# Side-chain swaps in a minibinder against a DUF4268 protein

This site on a DUF4268 domain-containing protein from Bacteroidota poses a mixed chemical problem. Its strands and loops present aromatic and aliphatic side chains alongside acidic groups and both ends of the chain, so a binder has to cover nonpolar surface while leaving polar groups with a partner or access to water. The binder here is a helical minibinder of 92 residues.

Target sequence: MGYEYKIVTKLTEKQIAEIQDLLVTNIIFDKKYEFNSKMFWDFRQPENNGEMPNISIIFENDGIYVCQYSSSYLWNHLGDLKNYIKTQKIKFKLIDYQD

Starting binder sequence: NRRKRIRKLVRENKEELAGSVSKSEAASAAGIFRYFALFGGKISDIFLESIKSVTSEDDAKAIFKLKKFLKKKFGGDIEDAIDFLRELSLIL

Predicted complex (target, then binder):
């Protein structure tokens, strides 16, 4: 199980907005911010009181970058995103940067 | 040829690093280094304390050693350092 993934796909503006709504309503959602012209969504387990989030998601022009910063597989908590991609029948390629 | 250079450097340093860094530590370091690159030096003074919130103390110390090693090898080229870590994680 790797730590960095990219969901390579083309998303419509509507799909991006709907996915972003799913991210901010997630129970472990921490905050969103813009840095260096990219939007970031951070996710944090309740016991994480430190500086770094547990997961960061970044929207890029060719897809969605997902990074979990620990050895545990925390992005399984983002099941709504996985389900959205499935129900919308969005075609994608998954890159595992550690595979 | 950049990828070939990175792969060569990984092979040349694998034995030294394998004794102090695990596969999972190298893999997690790639994402952590990307996070720090986005914020520049703002949290570099508390780097070790910052990553302890998401990983064990032993893993954090190993990743900190990687940061020192990569700064020596690549200077300020964070993209080369991230590529090095991705390749290292594949061969450990």
């Amino acid at each position: 199980m790797g730590y960095e993934y990219k969901i390579v796909t083309k998303l419509t503006e509507k799909q991006i907005a709907e996915i972003q709504d799913l991210l901010v309503t997630n129970i472990i959602f921490d905050k969103k911010y813009e840095f260096n012209s990219k939007m970031f969504w951070d996710f944090r387990q309740p016991e994480n009181n430190g500086e770094m989030p547990n997961i960061s998601i970044i929207f890029e022009n060719d897809g969605i970058y997902v990074c979990q910063y620990s050895s545990s597989y925390l992005w399984n908590h983002l099941g709504d995103l996985k389900n959205y991609i499935k129900t919308q029948k969005i075609k994608f390629k998954l890159i595992d940067y550690q595979d | 040829n950049r990828r070939k250079r990175i792969r060569k450097l990984v092979r040349e340093n694998k034995e030294e690093l394998a004794g102090s860094v695990s596969k999972s530590e190298a893999a997690s370091a790639a994402g952590i280094f990307r996070y720090f690159a986005l914020f520049g030096g703002k949290i570099s003074d508390i780097f070790l304390e910052s990553i302890k919130s998401v990983t064990s103390e032993d893993d954090a110390k190993a990743i900190f050693k990687l940061k020192k090693f990569l700064k020596k090898k690549f200077g300020g080229d964070i993209e080369d350092a991230i590529d090095f870590l991705r390749e290292l994680s594949l061969i450990l």

All structures and binding effects come from computed models of the complex, and none is measured. Each variant is made from the best design so far, called the parent, and compared with it. Residues belong to the binder unless assigned to the target.

## L38→Q and S50→A

With L38→Q in helix 2 and S50→A in helix 3, predicted affinity decreases. In the parent, L38 rests against target F35 and F40, while S50 only grazes target E51 and M52. The variant cannot be placed reliably, so its contacts are unknown. A polar amide plausibly suits the two phenyl rings less well than leucine does, although the swaps are not separated. Neither is kept.

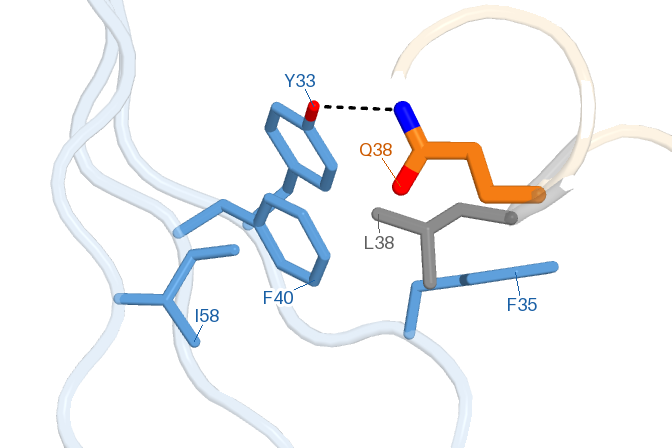
L38→Q is shown near target Y33, F35, F40 and I58, with the old side chain gray, the new one orange and target residues blue. Throughout, dashed lines are the polar contacts of just the one model drawn; only those that persist from model to model count as bonds in the text.

## A27→K and F36→Y

Combining A27→K and F36→Y, both in helix 2, is predicted to strengthen binding. K27 keeps the alanine's contacts with target Y3 and Q98, and adds a backbone hydrogen bond to target Q98 and a salt bridge with target D99. Y36, like the phenylalanine, makes only light contact, and F39 gains packing against target F40. A long, cationic side chain seems suited to the target's acidic C-terminus, but either swap may contribute. Both carry forward.

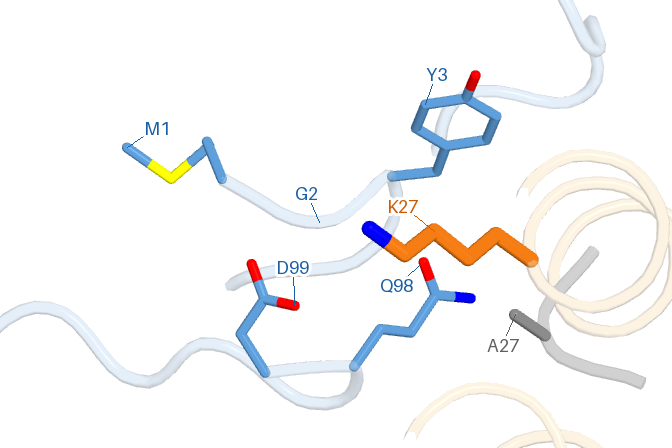
A27→K is shown with target M1, G2, Y3, Q98 and D99.

## S89→A and L90→K

Computed binding goes up sharply with S89→A and L90→K in helix 5. The local contacts do little to explain this: residue 89 still brushes target Q98, and residue 90 still lies against target Q98 and D99. Elsewhere, K27 gains a hydrogen bond to the backbone of target M1, and R34 loses a salt bridge with target E4. Lysine may complement the nearby negative charge better than leucine, even without a salt bridge. This variant becomes the parent.

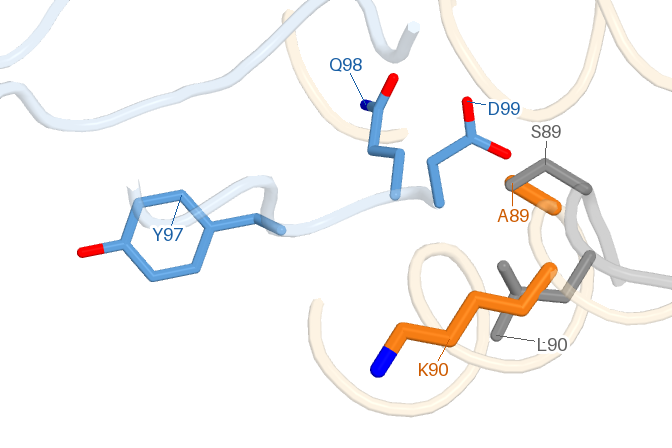
L90→K and S89→A appear beside target Y97, Q98 and D99.

## I32→V and R86→S

The predicted effect of I32→V in helix 2 and R86→S in helix 5 is negative. I32 touches target M52 and Y69, whereas the shorter valine reaches only the methionine. S86 loses the arginine's salt bridge with target E4 and its packing against target Y97, and K27 lets go of target Q98. R34 now pairs with target E4, which apparently does not make up for these losses. The parent stands.

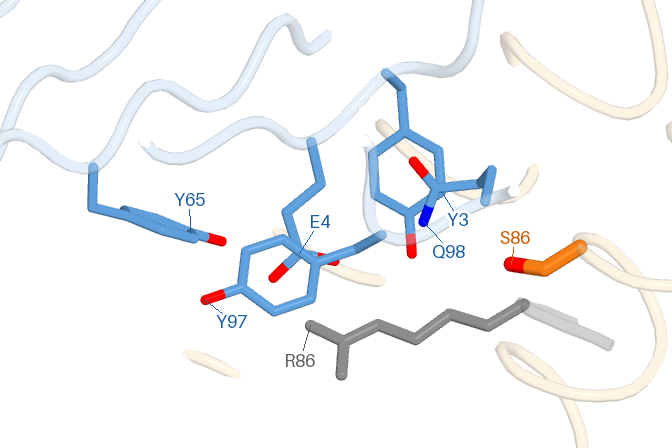
R86→S is shown among target Y3, E4, Y65, Y97 and Q98.

## L38→M and S50→A

Predicted affinity increases when L38→M accompanies S50→A. M38 meets target F40 and I58, just as leucine does in the parent, while A50 gives up a hydrogen bond that the serine now makes to target E51. The contacts therefore offer no clear explanation. Flexible methionine may fit this nonpolar patch more comfortably, though a contribution from alanine, which favors helices, is also possible. Both swaps are retained.

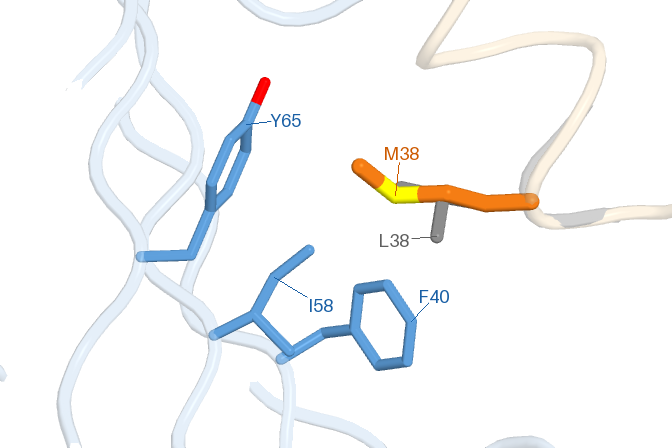
L38→M appears with target F40, I58 and Y65.

## K27→A and S53→I

Pairing K27→A with S53→I in helix 3 is predicted to weaken binding greatly. A27 still touches target Y3 and Q98, but the hydrogen bonds to target M1 and Q98 and the contact with target G2 disappear. I53 settles against target N48, M52 and Y69, where serine only skims the surface. The added packing seems not to replace the lysine's hold on both ends of the target chain, and the variant is dropped.

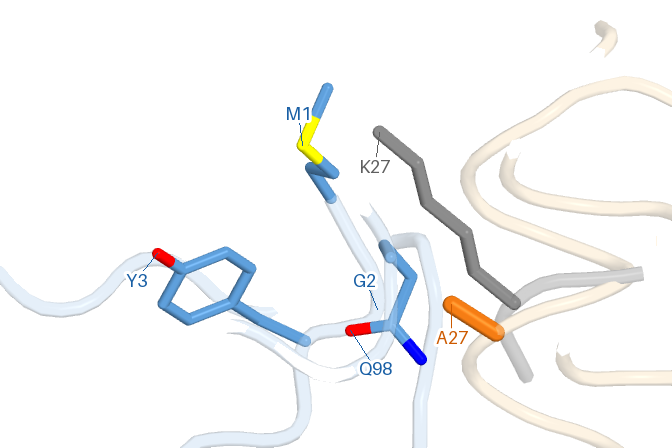
K27→A is shown beside target M1, G2, Y3 and Q98.

## Y35→F and R86→P

With Y35→F in helix 2 and R86→P, computed binding goes down steeply. The parent's Y35 nestles against target M52, P53 and Y69, but the variant yields no dependable arrangement for comparison. Phenylalanine removes only a hydroxyl, whereas proline removes the charge that pairs with target E4 and may distort helix 5. Proline is the likelier cause on chemical grounds alone. Neither swap carries forward.

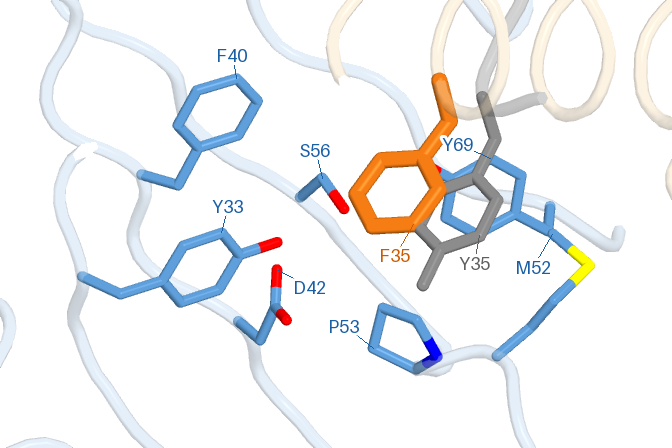
Y35→F, with the variant laid onto the parent's pose, is shown near target residues including M52, P53 and Y69.

## S28→N and M38→L

The helix 2 swaps S28→N and M38→L have a strongly negative predicted effect. N28 preserves the serine's hydrogen bond to the backbone of target Y69, adds one to that of target S71 and touches target Y3. L38, however, keeps target I58 and loses target F40. K27 also loses its bond to target M1, and K90 its contact with target D99. These losses may outweigh the new polar contacts. The parent is unchanged.

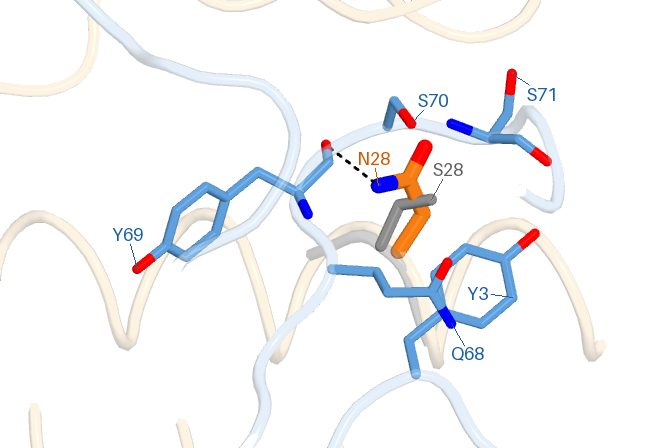
S28→N appears with target Y3, Q68, Y69, S70 and S71.

## F39→K and R86→M

Predicted affinity decreases markedly with F39→K in helix 2 and R86→M. F39 sits against the rings of target Y33, F35 and F40; lysine hydrogen-bonds to the first, touches the second and misses the third. M86 still lies against target Y97 but cannot form a salt bridge with target E4. Putting a charge among aromatic rings and removing one beside an acid could both be costly. Both swaps are discarded.

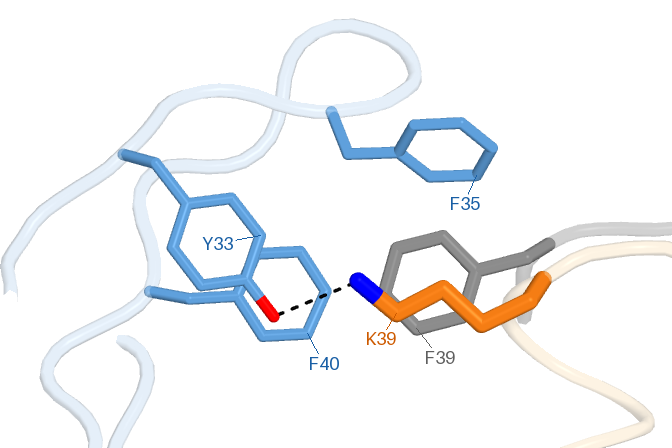
F39→K is shown with target Y33, F35 and F40.

## Y36→V and R86→I

Together, Y36→V and R86→I are predicted to weaken binding substantially. In the current parent, Y36 hydrogen-bonds to target E51 and leans on target M52. The variant's position on the target is uncertain, but valine has no hydroxyl for that bond and isoleucine has no charge for target E4. Both are also β-branched, which can be unfavorable in helices. The parent stays.

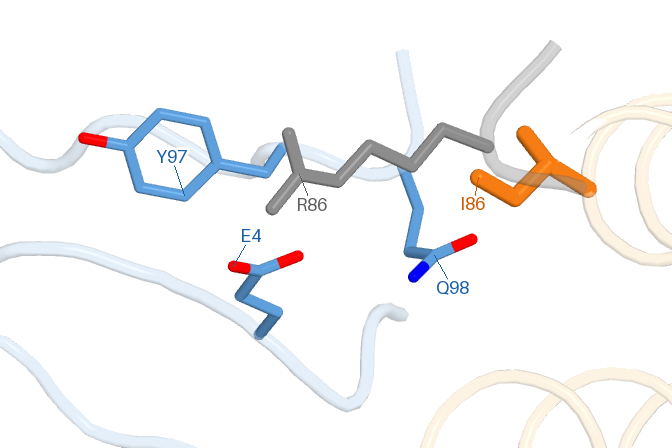
R86→I appears beside target E4, Y97 and Q98.

## F39→L and V54→F

Computed binding goes down by a wide margin with F39→L and the helix 3 swap V54→F. L39 retains target F35 but loses target Y33 and F40. F54 meets the same target residues as valine, M52 and Y69, so its extra bulk brings no new partner. Hydrophobicity alone seems insufficient: leucine may underfill one site, and phenylalanine may crowd the other. Neither is adopted.

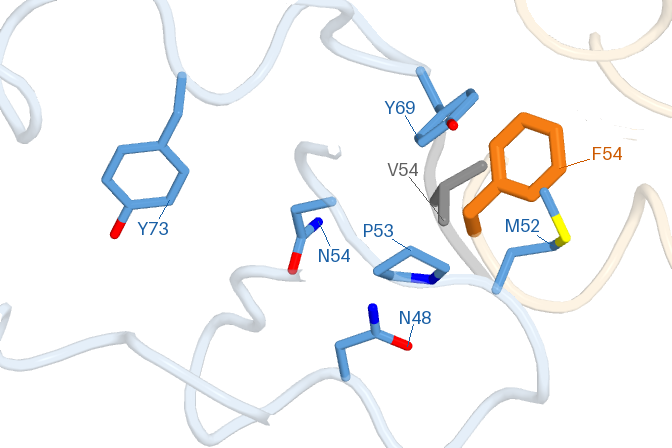
V54→F is shown among target N48, M52, P53, N54, Y69 and Y73.

## I32→M and M38→L

For I32→M with M38→L, the predicted effect is large and negative. The parent sets I32 against target M52, and M38 against target F40 and I58. No trustworthy placement emerges for the variant, so contacts cannot explain the decline. It is consistent with a preference for methionine at position 38, although the changed shape at position 32 could matter as much. The variant is set aside.

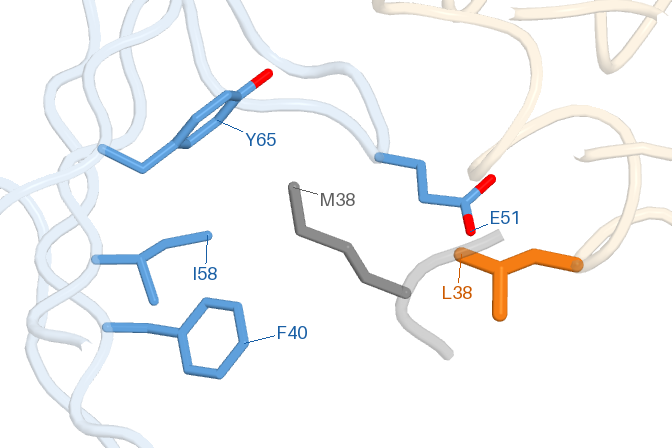
M38→L, with the variant superimposed on the parent's pose, appears with target F40, E51, I58 and Y65.

## Y35→T and R86→Q

With Y35→T and R86→Q, predicted affinity decreases sharply. The modelled complex is too uncertain to assign new contacts. Threonine lacks the ring that spans target M52, P53 and Y69 in the parent, and neutral glutamine cannot reproduce the salt bridge with target E4. Either loss could account for the result, and neither swap is kept.

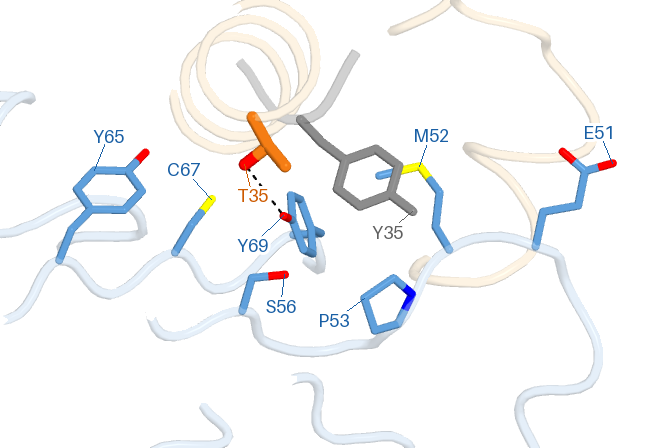
Y35→T is shown near target residues including E51, M52, P53 and Y69.

## R34→E and D83→F

Introducing R34→E in helix 2 and D83→F in helix 5 is predicted to weaken binding severely. Direct contacts say little: R34 only brushes target E4 and Y65, D83 has no consistent target partner, and the variant has no well-defined binding mode. Glutamate might repel target E4, or the swaps might disturb the binder's own fold. The parent is retained.

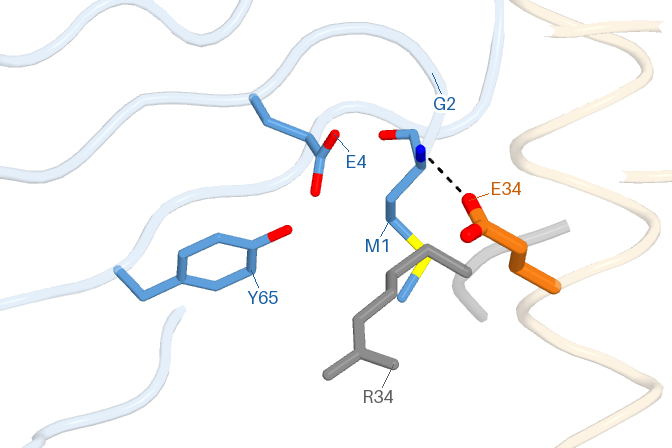
R34→E appears with target M1, G2, E4 and Y65.

## V54→T and K90→S

Computed binding goes down considerably with V54→T and K90→S. Threonine is close to valine in size, yet it leaves target M52 and Y69 and only grazes target S70. S90 loses the lysine's packing against target Q98 and D99. Y36 also parts from target M52, and M38 from target I58. A hydroxyl at a nonpolar contact and a short, neutral residue beside the acidic terminus may each loosen the fit. Both swaps are dropped.

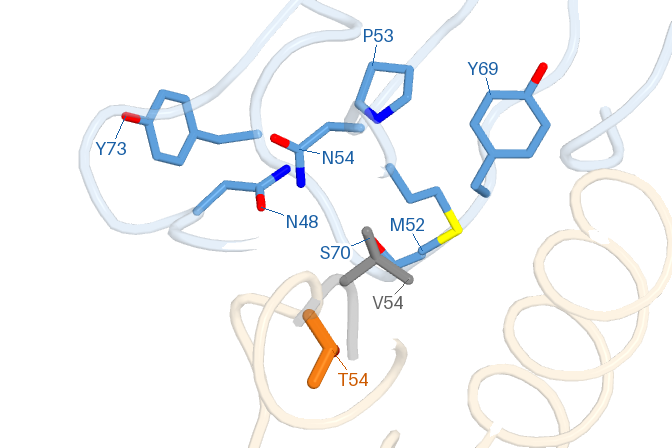
V54→T is shown with target residues including M52, Y69 and S70.

## A50→L and V54→M

The predicted effect of A50→L and V54→M, both in helix 3, is strongly negative. L50 remains at the margin, lightly touching target M52. M54 trades the valine's contacts with target M52 and Y69 for the polar target residues Q45, E47 and N48, plus a backbone hydrogen bond to target S70. Again Y36 loses target M52 and M38 loses target I58, suggesting that the longer side chains shift the binder. Neither carries forward.

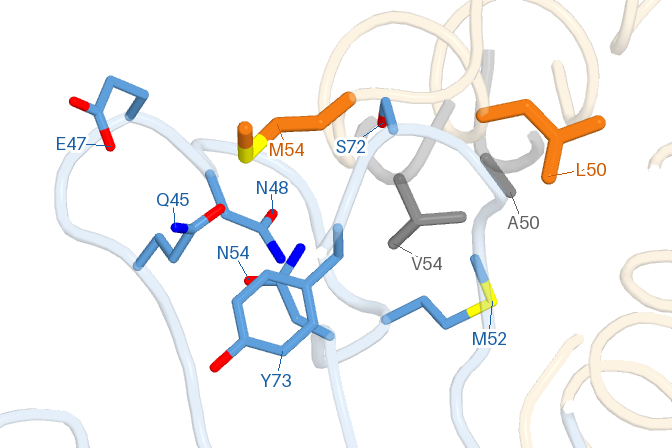
V54→M and A50→L appear near target residues including Q45, E47, N48 and M52.

## The resulting design

The best design overall carries A27→K, F36→Y, L38→M, S50→A, S89→A and L90→K. Its predicted binding is far stronger than that of the starting binder, and its interface is modelled with confidence.

Final binder sequence: NRRKRIRKLVRENKEELAGSVSKSEAKSAAGIFRYYAMFGGKISDIFLEAIKSVTSEDDAKAIFKLKKFLKKKFGGDIEDAIDFLRELAKIL

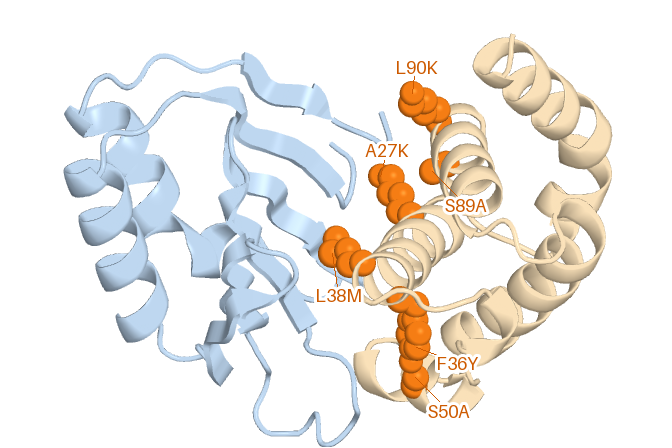
The whole final complex is shown with the target pale blue, the binder pale orange and the side chains that differ from the start as orange spheres.

## What this target wants from a binder

The predictions favor a closely fitted nonpolar core, with positive charge near the target's chain ends. Because the swaps come in pairs, preferences at single positions remain inferences.

In the core, the models favor methionine at 38 against target F40 and I58, and phenylalanine at 39 against target Y33, F35 and F40. Around target M52 and Y69, they favor isoleucine at 32, tyrosine at 35 and a compact, nonpolar valine at 54. Tyrosine at 36 and serine at 28 supply hydrogen bonds to target E51 and the backbone of target Y69, respectively.

Near the chain ends, long basic side chains fare best. K27 links target M1 and Q98, R86 pairs with target E4 while resting on target Y97, and K90 lies beside target Q98 and D99.

The predictions argue against polar side chains at 38, 39 or 54, extra bulk at 54, loss of the rings at 35, 36 or 39, an acid at 34, and neutral replacements at 27, 86 or 90. New contacts at the periphery do not appear to compensate when these central ones are lost.